# Shaping a nanobody against competence protein TfoX

A helical tyrosine, flanked by a lysine, several leucines and acidic side chains, marks the site on competence protein TfoX from Desulfitobacteriaceae where a nanobody is modelled to bind. All structures and effects on binding described here are computed predictions, and none is a laboratory measurement.

The target sequence, which may be one domain of the protein: MSVSEGFKLFVLDQLRDLELLSTRRMFGAVAIYYDSLIFALINDDNLYFKVGPENVEDYIKAGMSPFKPFEDKPMVMPYYEVPADVLESRKKLIQWVKKSYLASEASLTKKLEVKKRRERKRMAENNSQK

The starting nanobody: QVQLVETGGGLVQPGGSLRLSCTASGFTSDILIGTWYRQAPGKQRELVAVIRILSGYTNYTDSVRGRFTISRDNTKNMVYLQMNSLKPEDTAVYYCNVDFERSWGQGTQVTVSS

Here is the predicted structure of the unmutated complex.
Amino acid sequence: MSVSEGFKLFVLDQLRDLELLSTRRMFGAVAIYYDSLIFALINDDNLYFKVGPENVEDYIKAGMSPFKPFEDKPMVMPYYEVPADVLESRKKLIQWVKKSYLASEASLTKKLEVKKRRERKRMAENNSQK
Amino acid sequence: QVQLVETGGGLVQPGGSLRLSCTASGFTSDILIGTWYRQAPGKQRELVAVIRILSGYTNYTDSVRGRFTISRDNTKNMVYLQMNSLKPEDTAVYYCNVDFERSWGQGTQVTVSS
């Protein structure tokens, strides 16, 4: 496990006012959800928040790096490390949670629309084979 | 400071309908997520319904699915709960919440009784 219990508990305490918060262990990380929508990860005792076009610049300006789930691979995920001053300020942290939740909802909505287009295309191709 | 005001509760007979409204004053941005909770005497507050404002996604606790509808009015920053086919077990104080707001309003009493 690459997430200490102490760091996990600290993060969850900073987020304690979020009533629909839940967590799940996921391949050496802890995934954090609000209303069953993932917005954050804990890995190697760092907190990462979901980013999209509306919030990623905040992280870049703070000198934060994207989450790299595998040390030996170039893959990065759309999650950036939360700056320490943000993590330690509950008020700032909640504002950054809001933007990450929105980014996660936008990403899910886009994925569902792509899936619907693929299903319609697949059915049209099946019908044309008759 | 955000204040939440629930309205629309009342006394209704089984099978009746009520529409609850949630007003968030002091809130300067669009609502991202709206929720309704309820609390019967001696019980813990429970989630009833949720709406995600961007996608329009809704979800409900099983005991109200098909009877209750959560909705929103983006132009008024209001969240609603339409309650149909009301049952005595729906009797509770109903509370709304928006955008991870920590504070709770006074709630609105819904009483379903013959």

Numbering runs sequentially along each chain rather than following an antibody scheme. The tyrosine is target Tyr101, and all three of the nanobody's binding loops, CDR1, CDR2 and CDR3, reach it. Each step applies one or two swaps to the best design so far.

## CDR2 along the target helix

The first step is Leu54Gly/Tyr57Ser. Binder Leu54 rests against target Leu102, Glu105 and Ala106, while binder Tyr57 only grazes target Asp35. The variant is a far poorer predicted binder than the starting design, with no reliable placement on the target. Losing leucine's nonpolar cover of the helix is a plausible cause, although the swaps are not tested separately.

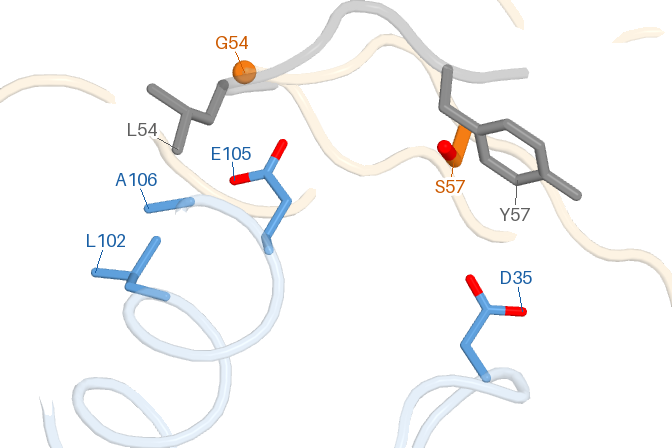
Leu54Gly/Tyr57Ser near target Asp35, Leu102, Glu105 and Ala106, with old side chains in gray, new ones in orange and target residues in blue. The close-ups each come from a single predicted structure, whose polar contacts are dashed; a bond that most other predictions lack is treated as absent in the text.

Ile53Leu/Leu54Gly pairs the same glycine with a swap at binder Ile53, which just brushes target Glu105. Predicted binding is again far poorer, and the complex is uncertain. The shared glycine is the natural suspect, since it removes a side chain and can loosen a loop, but its partners may contribute.

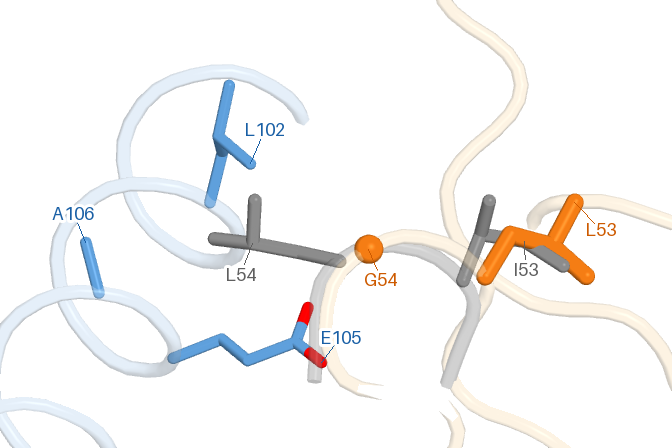
Ile53Leu/Leu54Gly overlaid on the earlier design's pose, beside target Leu102, Glu105 and Ala106.

Ile53Val on its own trims a carbon from the side chain that brushes Glu105. This gives a poorer predicted binder with no dependable docking. So faint a contact does not explain the drop; an effect on the loop's shape is possible.

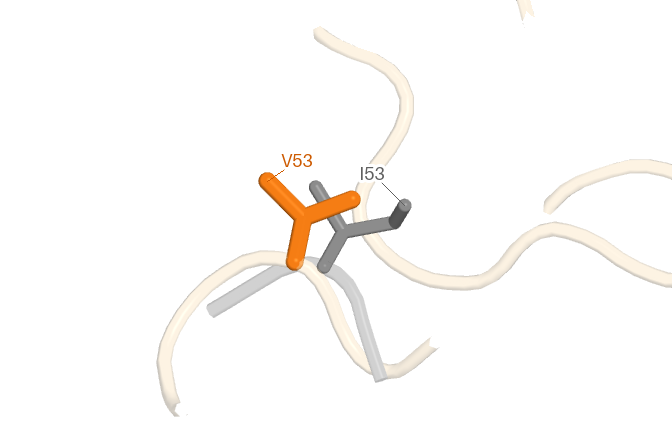
Ile53Val, with no target residue near enough to be drawn.

Ile53Arg places a long, positive side chain at the same position, near the negative Glu105. The variant is about equal as a predicted binder, so the starting design stays. Arg53 only skims target Leu102 and Glu105, forming no salt bridge. Elsewhere, binder Leu54 gains a backbone hydrogen bond to Glu105 and binder Asp99 meets target Lys98, while binder Ile33 loses its packing on target Asp35. Position 53 seems too peripheral to exploit the charge.

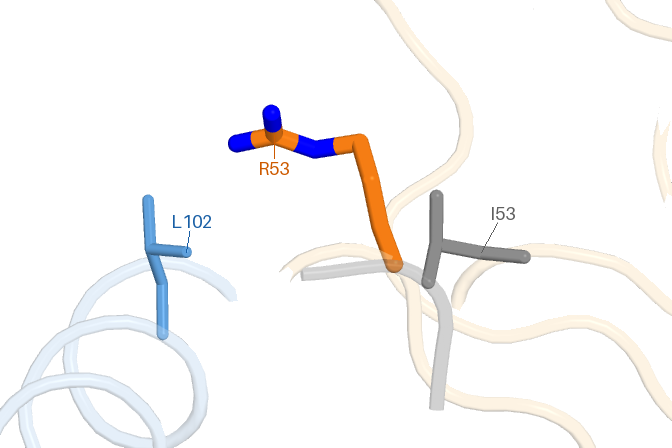
Ile53Arg beside target Leu102.

## The arginines facing the acidic loops

Arg102Asn changes a CDR3 residue that lies against target Asp17 and forms a salt bridge with it. The result is a poorer predicted binder whose position on the target is unresolved. Asparagine cannot keep the charge pair, but one swap cannot show whether that loss matters or whether asparagine itself suits this loop badly.

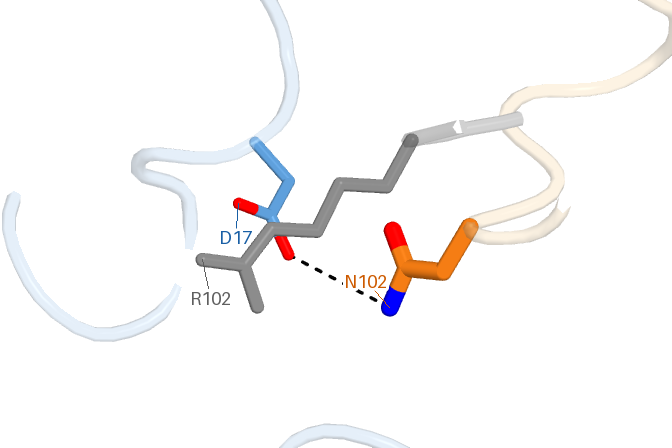
Arg102Asn beside target Asp17.

Arg52Phe alters CDR2. Binder Arg52 makes a salt bridge with target Asp35, hydrogen bonds to that residue's backbone and to Tyr101, and leans on Leu37 and Glu105. With phenylalanine, the nanobody is a far poorer predicted binder, and no convincing complex emerges. The ring offers bulk but no hydrogen bond donors, which probably leaves those polar target groups without a partner.

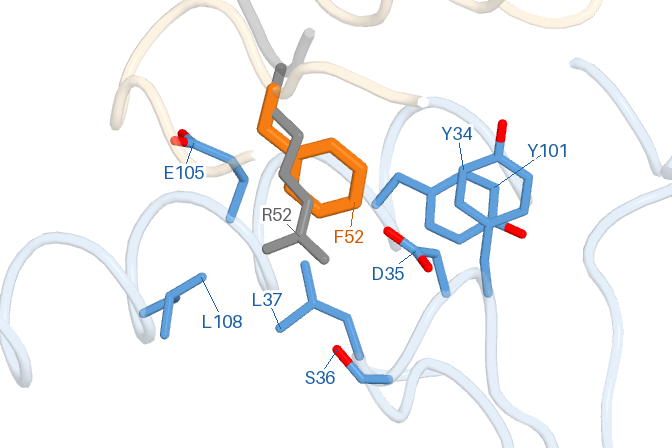
Arg52Phe among target residues including Asp35, Leu37, Tyr101 and Glu105.

Phe27Val/Arg52Pro replaces the same arginine along with a CDR1 phenylalanine that has no lasting contact with the target. This too is a far poorer predicted binder, lacking a trustworthy pose. Proline cannot supply arginine's hydrogen bonds and may distort the backbone, though the swap at position 27 could add damage of its own.

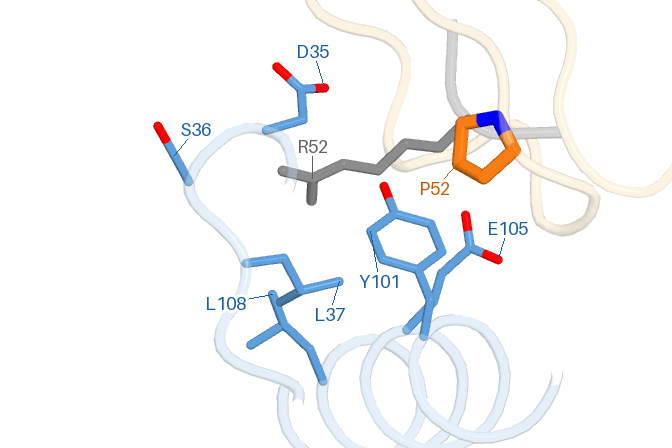
Arg52Pro with target residues including Asp35, Leu37, Tyr101 and Glu105.

## The pocket beneath CDR3

Phe100Tyr adds a hydroxyl to a binder ring nestled among target Leu18, Tyr34, Lys98 and Tyr101. Predicted binding is poorer, and the new contacts cannot be read with confidence. The pocket is probably lined mostly by rings and aliphatic carbon, where burying an unpaired hydroxyl is costly.

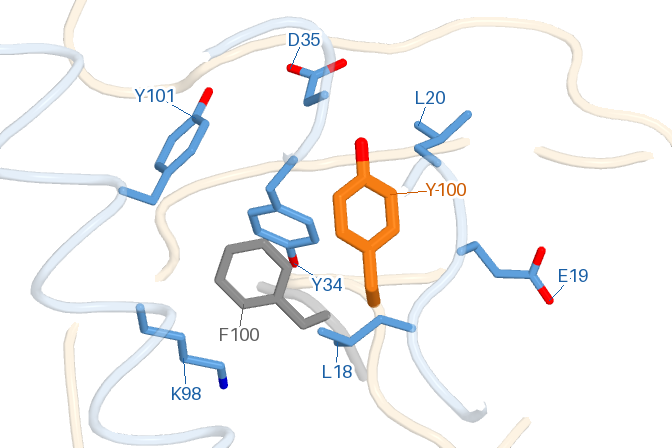
Phe100Tyr among target residues including Leu18, Tyr34, Lys98 and Tyr101.

Phe100Lys exchanges that same ring for a flexible, charged chain. It also makes a poorer predicted binder, with no settled pose. Lysine likely fills the pocket less well, and it would bring a positive charge close to target Lys98.

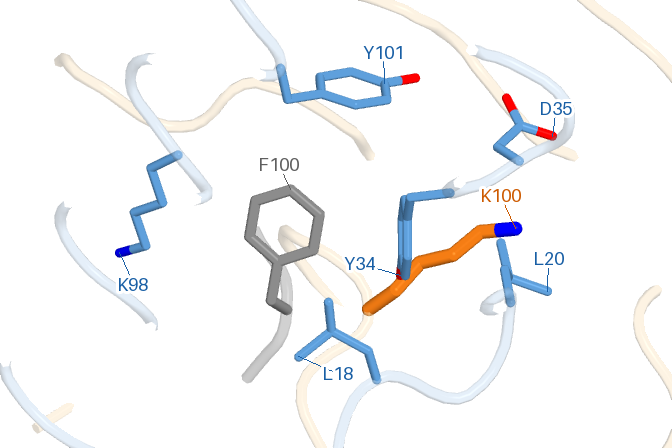
Phe100Lys overlaid on the earlier design's pose, near target Leu18, Tyr34, Lys98 and Tyr101.

## The edges of the interface

Ser55Leu changes a CDR2 serine that sits against target Glu105 and hydrogen bonds to it through both backbone and side chain. The variant is a poorer predicted binder and cannot be placed reliably. Leucine has no hydroxyl to offer the glutamate, and its extra bulk may crowd the helix.

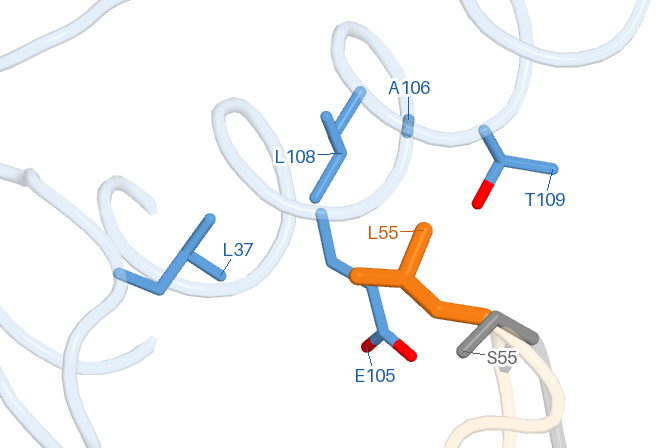
Ser55Leu overlaid on the earlier design's pose, near target Leu37, Glu105, Ala106, Leu108 and Thr109.

Arg102Gly removes the binder side chain that pairs with target Asp17. This is a better predicted binder, and it becomes the best design so far. Gly102 hardly reaches Asp17, and binder Val50 no longer rests on target Asp35, so the contacts do not account for the gain. The salt bridge is evidently dispensable. Glycine may allow CDR3 a backbone shape that arginine and asparagine adopt less easily.

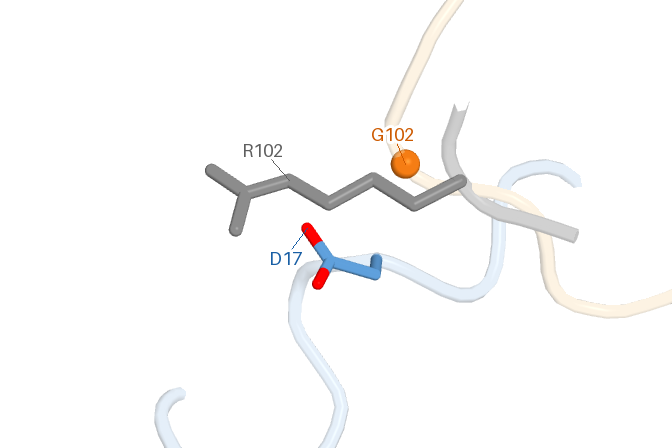
Arg102Gly beside target Asp17.

With Gly102 carried forward, the next step is Ile53Val/Glu101Ile. In this design binder Ile53 has no persistent target contact, and binder Glu101 only grazes target Asp17. The pair yields a far poorer predicted binder with no clear docking, and it is dropped. These sparse contacts offer little explanation. Valine was already unfavorable in the starting design, and isoleucine at position 101 may also disturb CDR3.

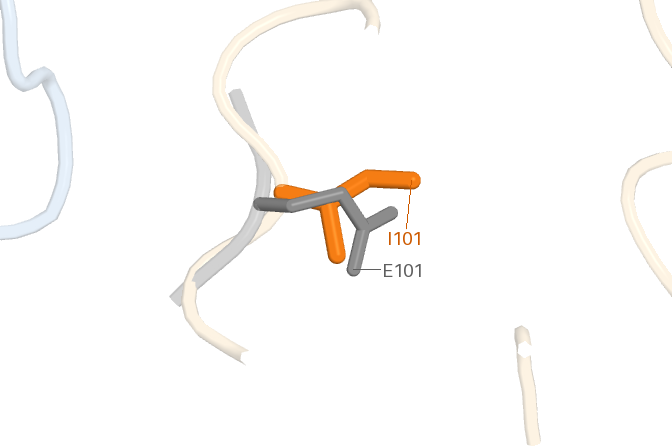
Glu101Ile overlaid on the earlier design's pose, with no target residue near enough to be drawn.

## The core around the target tyrosines

Ile33Leu/Phe100Trp changes CDR1 and CDR3 together. In the Gly102 design, binder Ile33 touches target Tyr34 and Asp35, while binder Phe100 touches Leu18, Tyr34, Val97 and Lys98. The combination is a better predicted binder, and both swaps are kept.

Trp100 retains the phenylalanine's partners, extends to target Ile94 and Tyr101, and hydrogen bonds to Tyr34. Leu33 packs against Tyr34 alone. Target Asp35 loses its salbridge partner role with binder Arg52, but gains hydrogen bonds from binder Tyr57 and Asn59, along with packing from Tyr57. Framework Trp104 loses its contact with target Glu19. The larger ring plausibly fills the pocket more completely, although the gain cannot be assigned to either swap alone.

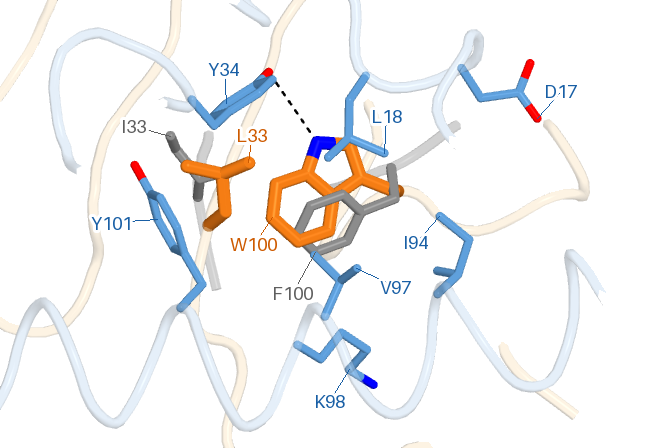
Ile33Leu/Phe100Trp among target residues including Leu18, Tyr34, Ile94, Val97, Lys98 and Tyr101.

Leu32Ile moves the branch point of a CDR1 side chain that lies on target Lys98 and Leu102. The outcome is a far better predicted binder, which becomes the best design so far. Ile32 keeps those contacts and also reaches target Tyr101. Because the two side chains are isomers, the benefit probably comes from shape: branching nearer the backbone may fit the helix more snugly.

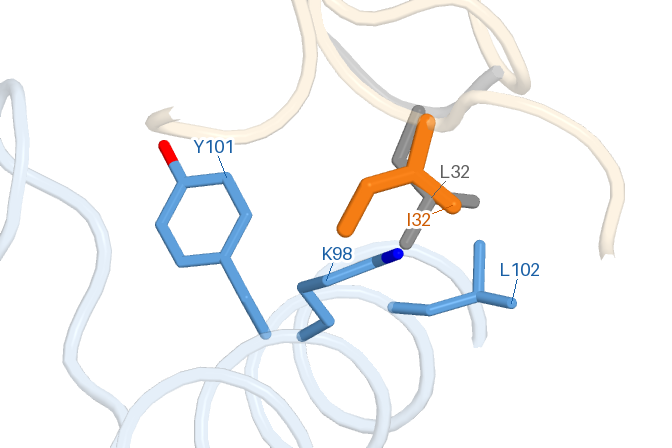
Leu32Ile against target Lys98, Tyr101 and Leu102.

Arg52Phe/Asp99Trp replaces two charged binder residues with aromatic ones. Arg52 at this point hydrogen bonds to target Tyr101 and the Asp35 backbone while lying against Leu37, Tyr101 and Glu105. Asp99 forms a salt bridge with target Lys98. The variant is a far poorer predicted binder without a credible pose, and neither swap is kept. Arg52Phe alone was very damaging in the starting design and may suffice here, so the effect of Asp99Trp remains unknown.

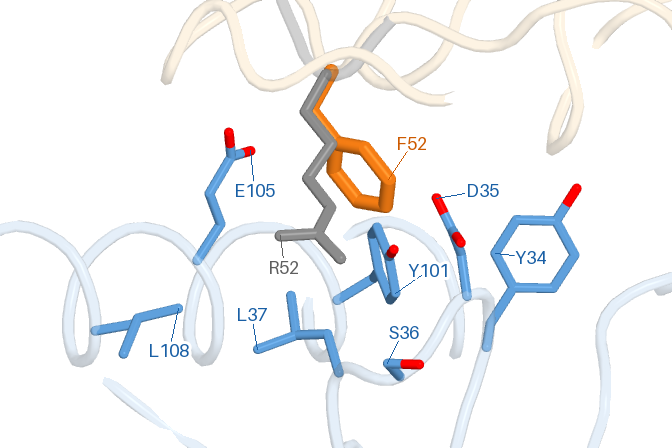
Arg52Phe overlaid on the earlier design's pose, near target Asp35, Leu37, Tyr101 and Glu105.

## The whole interface

The best design overall carries Leu32Ile/Ile33Leu/Phe100Trp/Arg102Gly. It is a far better predicted binder than the starting nanobody, and its interface is modelled with confidence.

Its sequence: QVQLVETGGGLVQPGGSLRLSCTASGFTSDIILGTWYRQAPGKQRELVAVIRILSGYTNYTDSVRGRFTISRDNTKNMVYLQMNSLKPEDTAVYYCNVDWEGSWGQGTQVTVSS

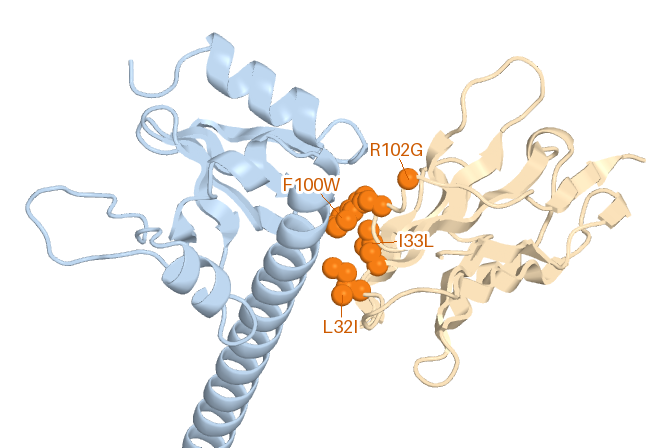
The final complex, with the target in pale blue, the binder in pale orange and the side chains that differ from the start as orange spheres.

The predictions favor closely fitted nonpolar side chains around target Tyr101 and Tyr34. Binder position 32 prefers isoleucine to leucine against the helix. Position 100 suits a large, mostly nonpolar ring, with tryptophan doing best in the company of Leu33. Leu54 covers the helix farther along, and framework Tyr37 and Leu47 rest on target Glu19 and Leu20.

Around this core, the predictions favor specific polar partners: arginine at binder position 52 for target Tyr101 and the Asp35 backbone, and serine at 55 for target Glu105. Binder Asn59 with target Asp35 and binder Asp99 with target Lys98 complete the modelled network, though neither is tested alone. At binder position 102, glycine is preferred even to an arginine that forms a salt bridge.

The swaps to avoid, by these predictions, are phenylalanine at 52, valine at 53, leucine at 55, tyrosine or lysine at 100, and asparagine at 102. Proline at 52, glycine at 54 and isoleucine at 101 are also suspect, although each appears only alongside another swap.